User: The site I'm looking at centers on a glycine in a surface loop. It has no side chain to grab, so what it mainly offers a partner is its backbone, and a leucine sits right beside it. The protein is the addiction module toxin RelE from an unclassified Acidobacteriota bacterium, and the binder is a nanobody. Both chains are numbered sequentially.
Target: MIIITEERLIEYTKQHPDAASSLLRWGALVRAAKWRNVADTRRTFSHADPVGQCTIFNIKGNDYRLITGIDYGLQTVSLKHFLTHSEYNRGGWKKNC
Starting nanobody: QVQLQESGGGLVEAGGSLRLSCLGSGLTVTFLRRGWFRQAPGKEREFVASIALDGISTNYADSVKGRFTISRDNAKNTVYLQMSSLKPEDTAVYYCAGVSRRYGVVWGQGTQVTVSS

Predicted structure:
Amino acid sequence: MIIITEERLIEYTKQHPDAASSLLRWGALVRAAKWRNVADTRRTFSHADPVGQCTIFNIKGNDYRLITGIDYGLQTVSLKHFLTHSEYNRGGWKKNC
Amino acid sequence: QVQLQESGGGLVEAGGSLRLSCLGSGLTVTFLRRGWFRQAPGKEREFVASIALDGISTNYADSVKGRFTISRDNAKNTVYLQMSSLKPEDTAVYYCAGVSRRYGVVWGQGTQVTVSS
Repeated sequence: MIIITEERLIEYTKQHPDAASSLLRWGALVRAAKWRNVADTRRTFSHADPVGQCTIFNIKGNDYRLITGIDYGLQTVSLKHFLTHSEYNRGGWKKNC
Repeated sequence: QVQLQESGGGLVEAGGSLRLSCLGSGLTVTFLRRGWFRQAPGKEREFVASIALDGISTNYADSVKGRFTISRDNAKNTVYLQMSSLKPEDTAVYYCAGVSRRYGVVWGQGTQVTVSS
């Protein structure tokens, strides 16, 4: 899969340095993957959560949520939001899904 | 700045064939994947086909498998969509896309394909 963008992934690691190793490990697995559908995504990340047009990943256990859009046709994973648990629970991210 | 330009759209009879081209221009940008999408009036844009940089790894929507073929010429920075056995339901604006690691998905302006019965 192609991450849109690698620059934004790096920016998330700077915003939350405690999540950096978990984000970079997530990025490595995504780049190596060739997902055809949500079932393949869940084979790589069993807790991946499809919500509308978004797919949510847990980062650093339950501390963070990475909100993405996946285009299985183009093989892209677009980074939409990187949220703390409390920010995620407010639900504002759903407007972009 | 990177730009994509579609060409080859037009009016064609059902059962006919058409070849779309998408030329990339601008600064030297490697597109990791190139693709085609289409949008019929009143519908959401839908995936048609994509091809990886190697020119071998391809994806097709089920509705076009066996009828459409995607290819790319990296030397010309061009992607092609060969459409065969065209149906009225293939009528849409066709958009090409390029996946850049740095700039994200780059879209063309679209070319109209109209299939008459």
What holds the two together at the outset?

Expert: The glycine is target Gly73, and the binder's Ser50 and Asn59, both in CDR2, each hydrogen-bond to its backbone. Framework Phe47 also rests against it. Next door, target Leu74 is covered by Arg33 from CDR1, Phe37 from the framework, and Val99 and Val105 from CDR3. Arg33 also reaches target Gln75, Val99 extends to target Ile2 and Thr76, and Leu32 in CDR1 sits on Ile2. Nothing discussed here has been made or assayed: the structures and the binding effects alike are computed predictions.

User: Start with CDR2, then. Is it true that Asn59→Leu would leave binding to the target unaffected?

Expert: No, predicted binding rises, and Leu59 joins the reference. Asn59 gives up its hydrogen bond to the Gly73 backbone, while Leu59 lies against target Gln75 instead. Elsewhere, the binder's Ala97 in CDR3 gains contact with target Leu74. A likely reason is that the larger nonpolar side chain buries more surface than the polar one did.

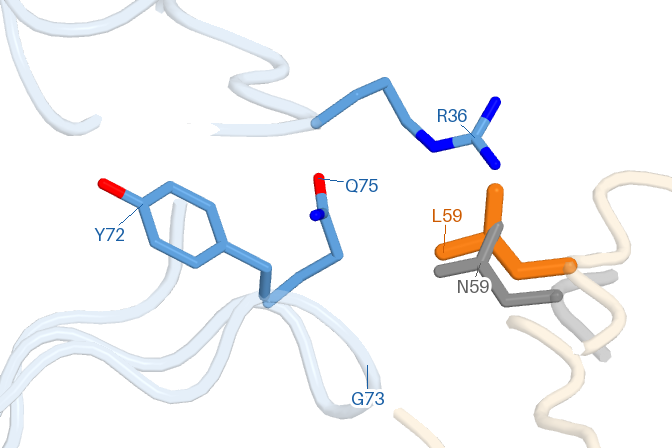
Asn59→Leu in close-up, with the old side chain in gray, the new one in orange and target residues Arg36, Tyr72, Gly73 and Gln75 in blue. Here and below, any dashes link polar atoms that lie close in one sampled model; only those that persist from model to model count as bonds in the text.

User: Now three at once: Gly35→Asn + Leu59→Tyr + Gly104→Tyr, touching CDR1, CDR2 and CDR3. If that variant were made, would it lose its grip on the target?

Expert: Yes, its grip is predicted to loosen by a large margin, so the reference stands. Before the change, Gly35 grazes target Leu74, Leu59 covers Gln75 and Gly104 grazes Ile4. Afterwards the model cannot place the variant reliably, so there are no new contacts to read. All three mutations add bulk, two of them where there was no side chain at all, and crowding is a reasonable guess. Which one matters most can't be told.

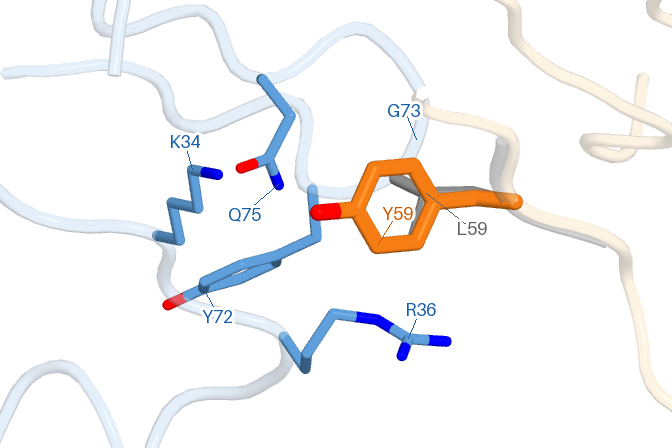
Leu59→Tyr laid onto the earlier design's pose, near target residues Lys34, Arg36, Tyr72, Gly73 and Gln75.

User: A subtler one in CDR3: Val99→Leu, alone. How does it stack up against the reference on binding?

Expert: Far behind it, by prediction, and Val99 stays. Val99 touches target Ile2, Leu74 and Thr76. Leu99 keeps Ile2 and Thr76 and picks up Ile4, but loses Leu74. Both side chains are nonpolar, so the problem is probably size: the longer leucine seems not to suit the space that valine fills. Because this mutation is made alone, the drop belongs to it.

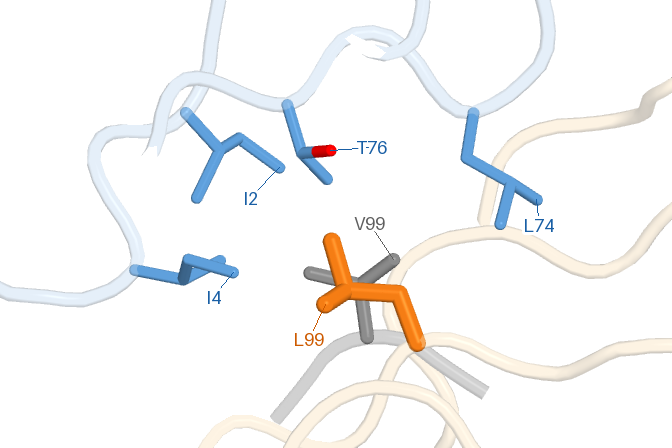
Val99→Leu in close-up, with target residues Ile2, Ile4, Leu74 and Thr76.

User: I'm tempted to drop Asp54→Ser + Ser57→Thr + Leu59→Asn, all in CDR2, from the panel. Would that mean missing a better binder?

Expert: No, drop it; predicted binding falls steeply, and the reference is unchanged. Residues 54 and 57 have no steady target contact before or after. At 59, Leu's contact with target Gln75 disappears and Asn only brushes Gly73, without recovering the hydrogen bond it made in the starting design. Ala97 also loses target Leu74. Giving up nonpolar contact probably contributes, though the other two mutations could share the blame.

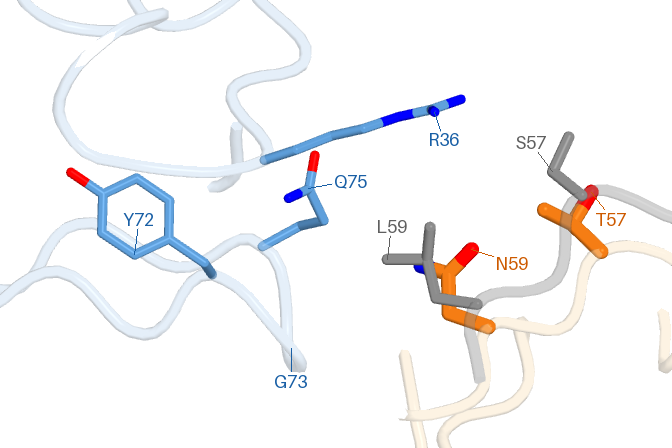
Leu59→Asn and Ser57→Thr in close-up, with target residues Arg36, Tyr72, Gly73 and Gln75.

User: Predict the direction in which Leu32→Val + Leu59→Ala + Val105→Pro shifts affinity for the target. That is one mutation in each CDR.

Expert: Downward, and by a lot in the prediction, so none is carried forward. Val32 still sits on target Ile2, and Pro105 still meets Leu74 as Val105 did. The visible loss is at 59, where Ala has no steady contact in place of Leu's hold on Gln75. Alanine is probably too short to reach, but a proline in CDR3 could also do harm that a contact list doesn't show.

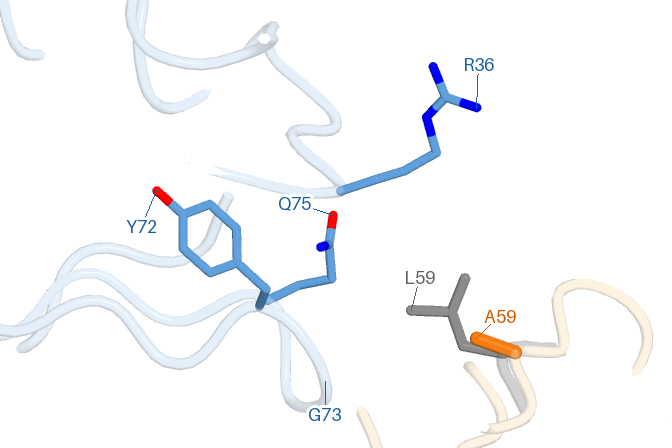
Leu59→Ala in close-up, with target residues Arg36, Tyr72, Gly73 and Gln75.

User: Classify Leu32→Ile + Leu59→His + Gly104→Pro as affinity-enhancing, affinity-reducing or neutral.

Expert: Affinity-reducing, strongly so by prediction; the reference holds. Ile32 keeps target Ile2, and Pro104 grazes Ile4 just as Gly104 did. His59 trades the contact with Gln75 for a hydrogen bond to target Arg36. That new polar bond evidently doesn't rescue the combination, perhaps because less nonpolar surface is covered at 59, but the three mutations can't be separated.

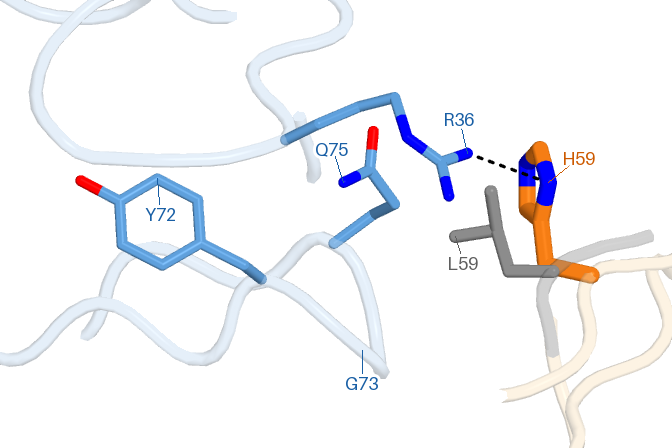
Leu59→His in close-up, with target residues Arg36, Tyr72, Gly73 and Gln75.

User: Next, Leu32→Val + Leu59→Asn + Val105→Leu. Is it true that this would leave binding unaffected?

Expert: No, binding is predicted to drop sharply, and the reference stays put. Val32 again covers target Ile2. Asn59 does recover the hydrogen bond to the Gly73 backbone this time, at the cost of Gln75. Leu105, although larger than Val, makes only light contact with Leu74 and Ile4, and Ala97 lets go of Leu74. The weakened cover over Leu74 is a plausible cause, with no single mutation to pin it on.

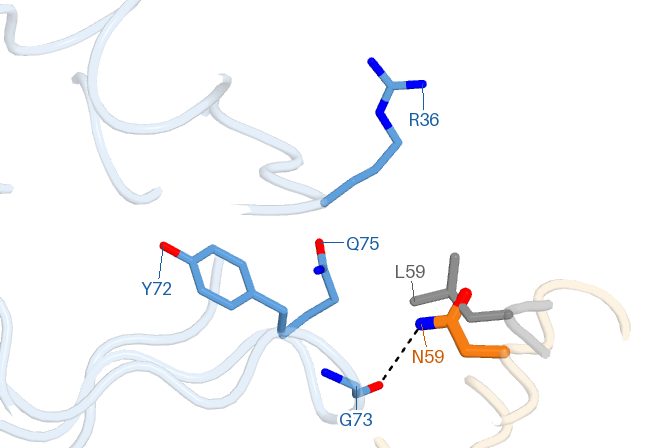
Leu59→Asn in close-up, with target residues Arg36, Tyr72, Gly73 and Gln75.

User: Now a charge reversal in CDR1, with two CDR2 mutations: Arg33→Glu + Ala52→Gly + Leu59→Asn. Would this variant lose its grip?

Expert: Yes, the computed grip loosens greatly, and the reference is kept. Arg33 lies along target Leu74 and Gln75, Leu59 also meets Gln75, and Ala52 has no steady contact. The variant's predicted placement is too uncertain to say what replaces them. Swapping a long positive side chain for a shorter negative one may well be costly here, but Leu59→Asn is in the mix too.

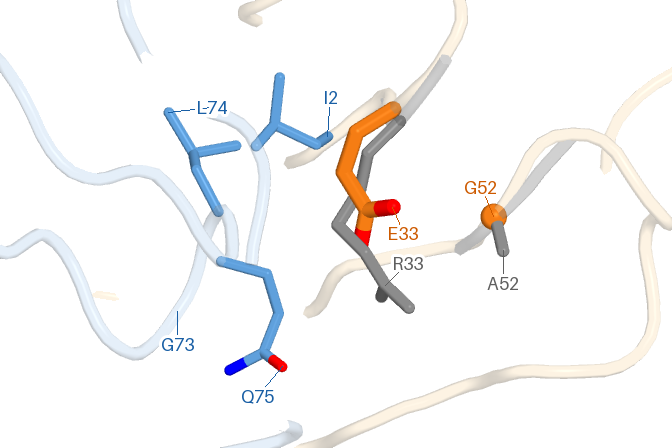
Arg33→Glu and Ala52→Gly laid onto the earlier design's pose, near target residues Ile2, Gly73, Leu74 and Gln75.

User: How does Leu32→Val + Arg33→Glu + Val99→Leu stack up against the reference?

Expert: Far behind it, according to the prediction, so nothing changes. These three positions together cover target Ile2, Leu74, Gln75 and Thr76, and the model finds no dependable arrangement once all are altered. Val99→Leu is already predicted to be very costly by itself, so it probably accounts for part of this. What Arg33→Glu adds remains unresolved.

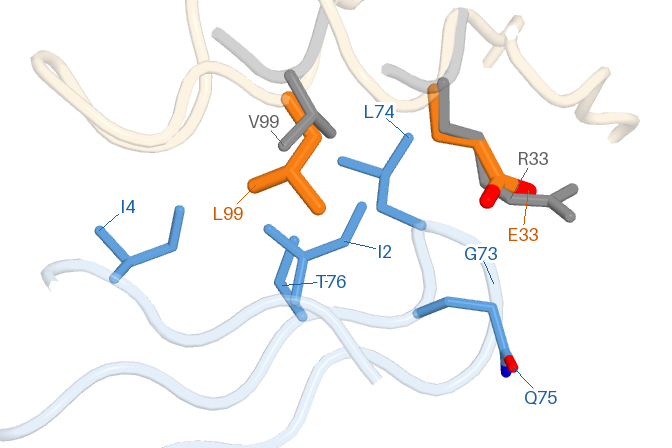
Val99→Leu and Arg33→Glu laid onto the earlier design's pose, near target residues Ile2, Ile4, Gly73, Leu74, Gln75 and Thr76.

User: Leu32→Val keeps turning up in company. I'm tempted to drop the single mutation from the panel. Would that mean missing a better binder?

Expert: No, it is predicted to bind about the same, and the reference keeps Leu32. Either side chain sits on target Ile2. Both are nonpolar, and the small difference in size seems to matter little at this spot. That also makes Leu32→Val an unlikely culprit in the earlier combinations.

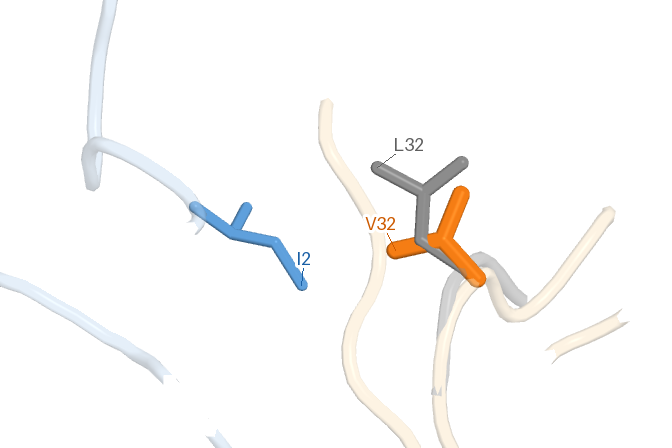
Leu32→Val in close-up, with target residue Ile2.

User: Then put it with two others: Leu32→Val + Arg34→Met in CDR1, and Val105→Ile in CDR3. Which way does affinity shift?

Expert: Upward, by prediction, and all three mutations enter the reference. Val32 stays on target Ile2, and residue 34 has no steady contact either way. Ile105 keeps Leu74 and adds Thr76, which fits a slightly larger nonpolar side chain covering more surface. Since Leu32→Val is neutral alone, the gain probably comes from the other two, but how they divide it is unknown.

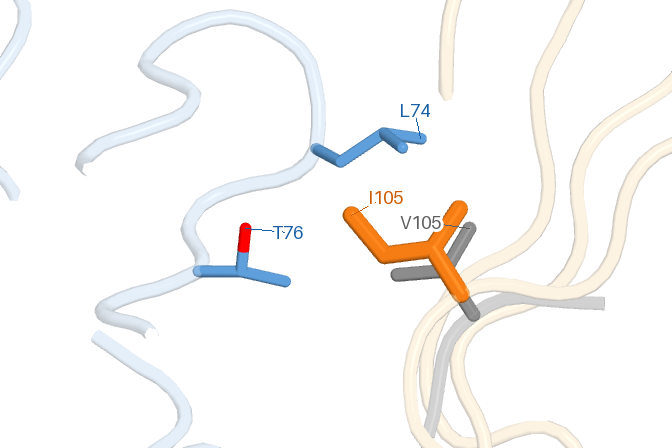
Val105→Ile in close-up, with target residues Leu74 and Thr76.

User: From this reference, classify Leu59→Ile + Ser100→Thr + Arg101→Pro, the last two in CDR3.

Expert: Neutral in the prediction, so the reference is not updated. Leu59 now touches target Arg36 as well as Gln75, and Ile59 keeps both. Thr100 grazes Ile4 as Ser100 did. Arg101 rests on Ile2, whereas Pro101 only skims Ile3 and Thr5. As a set these swaps are tolerated, which hints that Arg101's contact isn't essential, unless another mutation compensates.

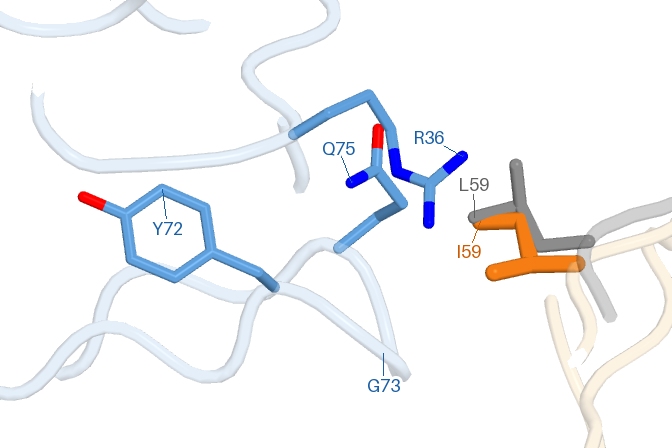
Leu59→Ile in close-up, with target residues Arg36, Tyr72, Gly73 and Gln75.

User: Is it true that Arg33→Leu + Val99→Ser + Arg101→Phe would leave binding unaffected?

Expert: No, a large drop is predicted, and the reference remains. Arg33 covers target Leu74 and Gln75, Val99 covers Ile2, Leu74 and Thr76, and Arg101 sits on Ile2. The variant has no trustworthy modelled pose, so its own contacts are unknown. Putting a small polar serine where valine meets nonpolar neighbors is a likely weakness, though it is only one of three changes.

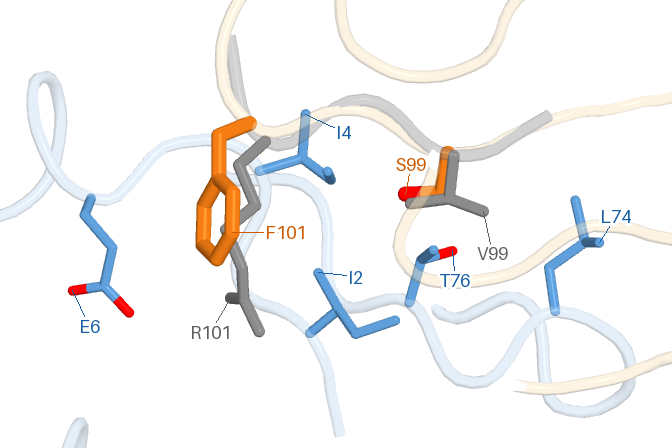
Arg101→Phe and Val99→Ser laid onto the earlier design's pose, near target residues Ile2, Ile4, Glu6, Leu74 and Thr76.

User: If Gly35→Leu + Arg101→His + Arg102→Thr were made, would it lose its grip?

Expert: Yes, substantially, in the prediction, and the reference is untouched. Gly35 and Arg102 only graze the target, at Leu74 and Thr5, while Arg101 rests on Ile2. The model can't settle on a position for the variant. Leucine brings bulk to a place that has no side chain, which may be the trouble, but the two lost arginines can't be excluded.

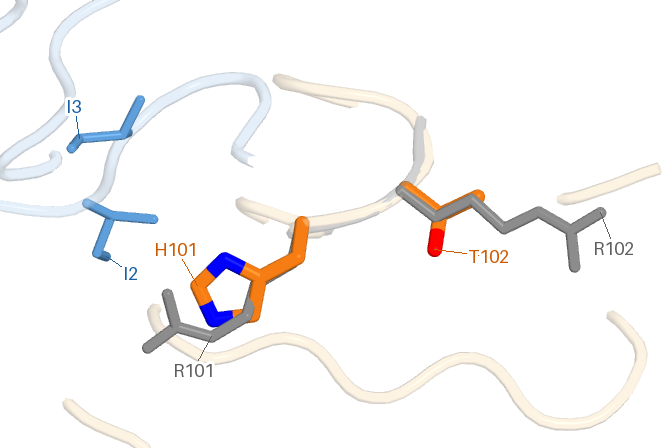
Arg101→His and Arg102→Thr laid onto the earlier design's pose, near target residues Ile2 and Ile3.

User: And Arg33→His + Gly35→Val + Ile105→Gly, against the reference?

Expert: Far behind it, as predicted, so the reference carries on. Arg33 holds target Leu74 and Gln75, Ile105 holds Leu74 and Thr76, and Gly35 brushes Leu74. Once more the variant's placement is too unsure to read. Glycine at 105 removes a nonpolar side chain from the interface, a probable loss, while the other two mutations may add to it.

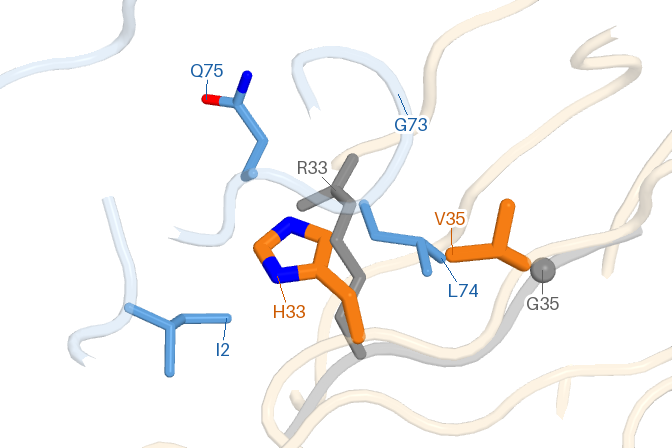
Arg33→His and Gly35→Val laid onto the earlier design's pose, near target residues Ile2, Gly73, Leu74 and Gln75.

User: I'm tempted to drop Ser50→Thr + Leu59→Ile + Arg101→Thr. Would I miss a better binder?

Expert: No, drop it; predicted binding declines severely, and the reference stays. Ser50's hydrogen bond to the Gly73 backbone is gone, and Thr50 merely grazes Gly73 and Leu74. Ile59 now touches Gln75 only lightly, and Thr101 swaps Ile2 for a faint touch on Thr5. Threonine is bulkier than serine, so it may fit poorly beside Gly73. Leu59→Ile is tolerated in an earlier set, which shifts suspicion toward the other two without proving it.

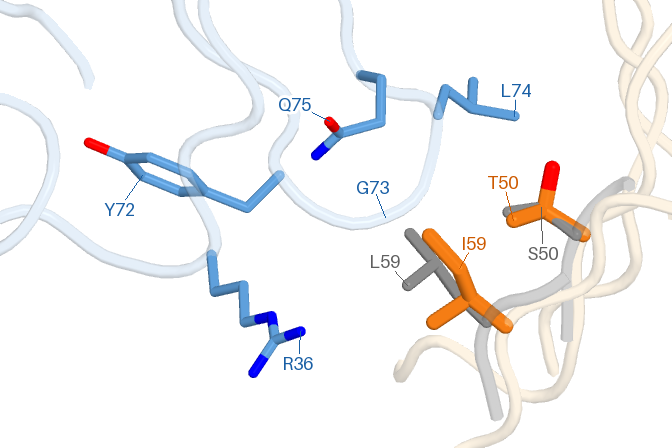
Leu59→Ile and Ser50→Thr in close-up, with target residues Arg36, Tyr72, Gly73, Leu74 and Gln75.

User: Predict the direction for Ile56→Gly in CDR2 + Ser100→Asn + Tyr103→Leu in CDR3.

Expert: Upward; affinity is predicted to rise, and all three mutations are taken into the reference. The contacts don't explain it. Residues 56 and 103 have no steady target contact before or after, and Asn100 grazes target Ile4 just as Ser100 did. The credit can't be divided among them.

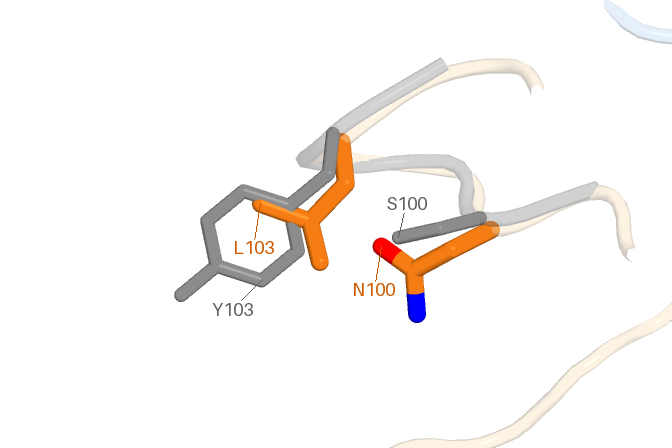
Ser100→Asn and Tyr103→Leu in close-up, with no target residue near enough to be drawn.

User: So which design comes out on top, and what does this target want from a binder?

Expert: The best is the reference after that last round, predicted to bind far better than the starting nanobody. It carries Leu32→Val, Arg34→Met, Ile56→Gly, Asn59→Leu, Ser100→Asn, Tyr103→Leu and Val105→Ile.
Best design: QVQLQESGGGLVEAGGSLRLSCLGSGLTVTFVRMGWFRQAPGKEREFVASIALDGGSTLYADSVKGRFTISRDNAKNTVYLQMSSLKPEDTAVYYCAGVNRRLGIVWGQGTQVTVSS

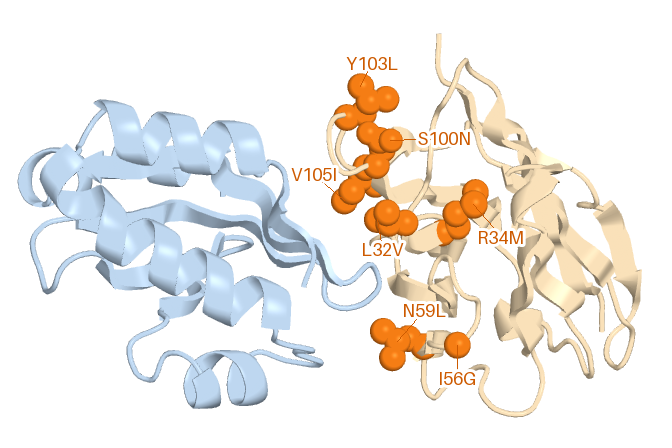
The whole final complex, with the target in pale blue, the binder in pale orange and the side chains that differ from the start as orange spheres.

The predictions favor a snug, mostly nonpolar surface over target Ile2, Leu74 and Thr76, with a small polar side chain beside Gly73. Position 99 wants valine: leucine alone is very costly, and serine appears only in a failing set. Position 105 favors a nonpolar branched side chain, with isoleucine in the best design; leucine, proline and glycine all occur in sets that fail. At 59, leucine beats asparagine in a direct swap, and isoleucine is tolerated in one set but not another. Alanine, histidine and tyrosine there look unpromising, though never tested alone.

At 50, serine's hydrogen bond to the Gly73 backbone is worth keeping, since the one set with threonine loses it and falls badly. Arg33 is best left alone: glutamate, leucine and histidine all come with large drops, always in company. The same caution covers Gly35, where every larger side chain tried belongs to a failing set. Position 32 is more forgiving, as leucine and valine serve equally well on Ile2. Above all, avoid extra bulk where the fit is close, and don't count on a new hydrogen bond to repay lost nonpolar contact.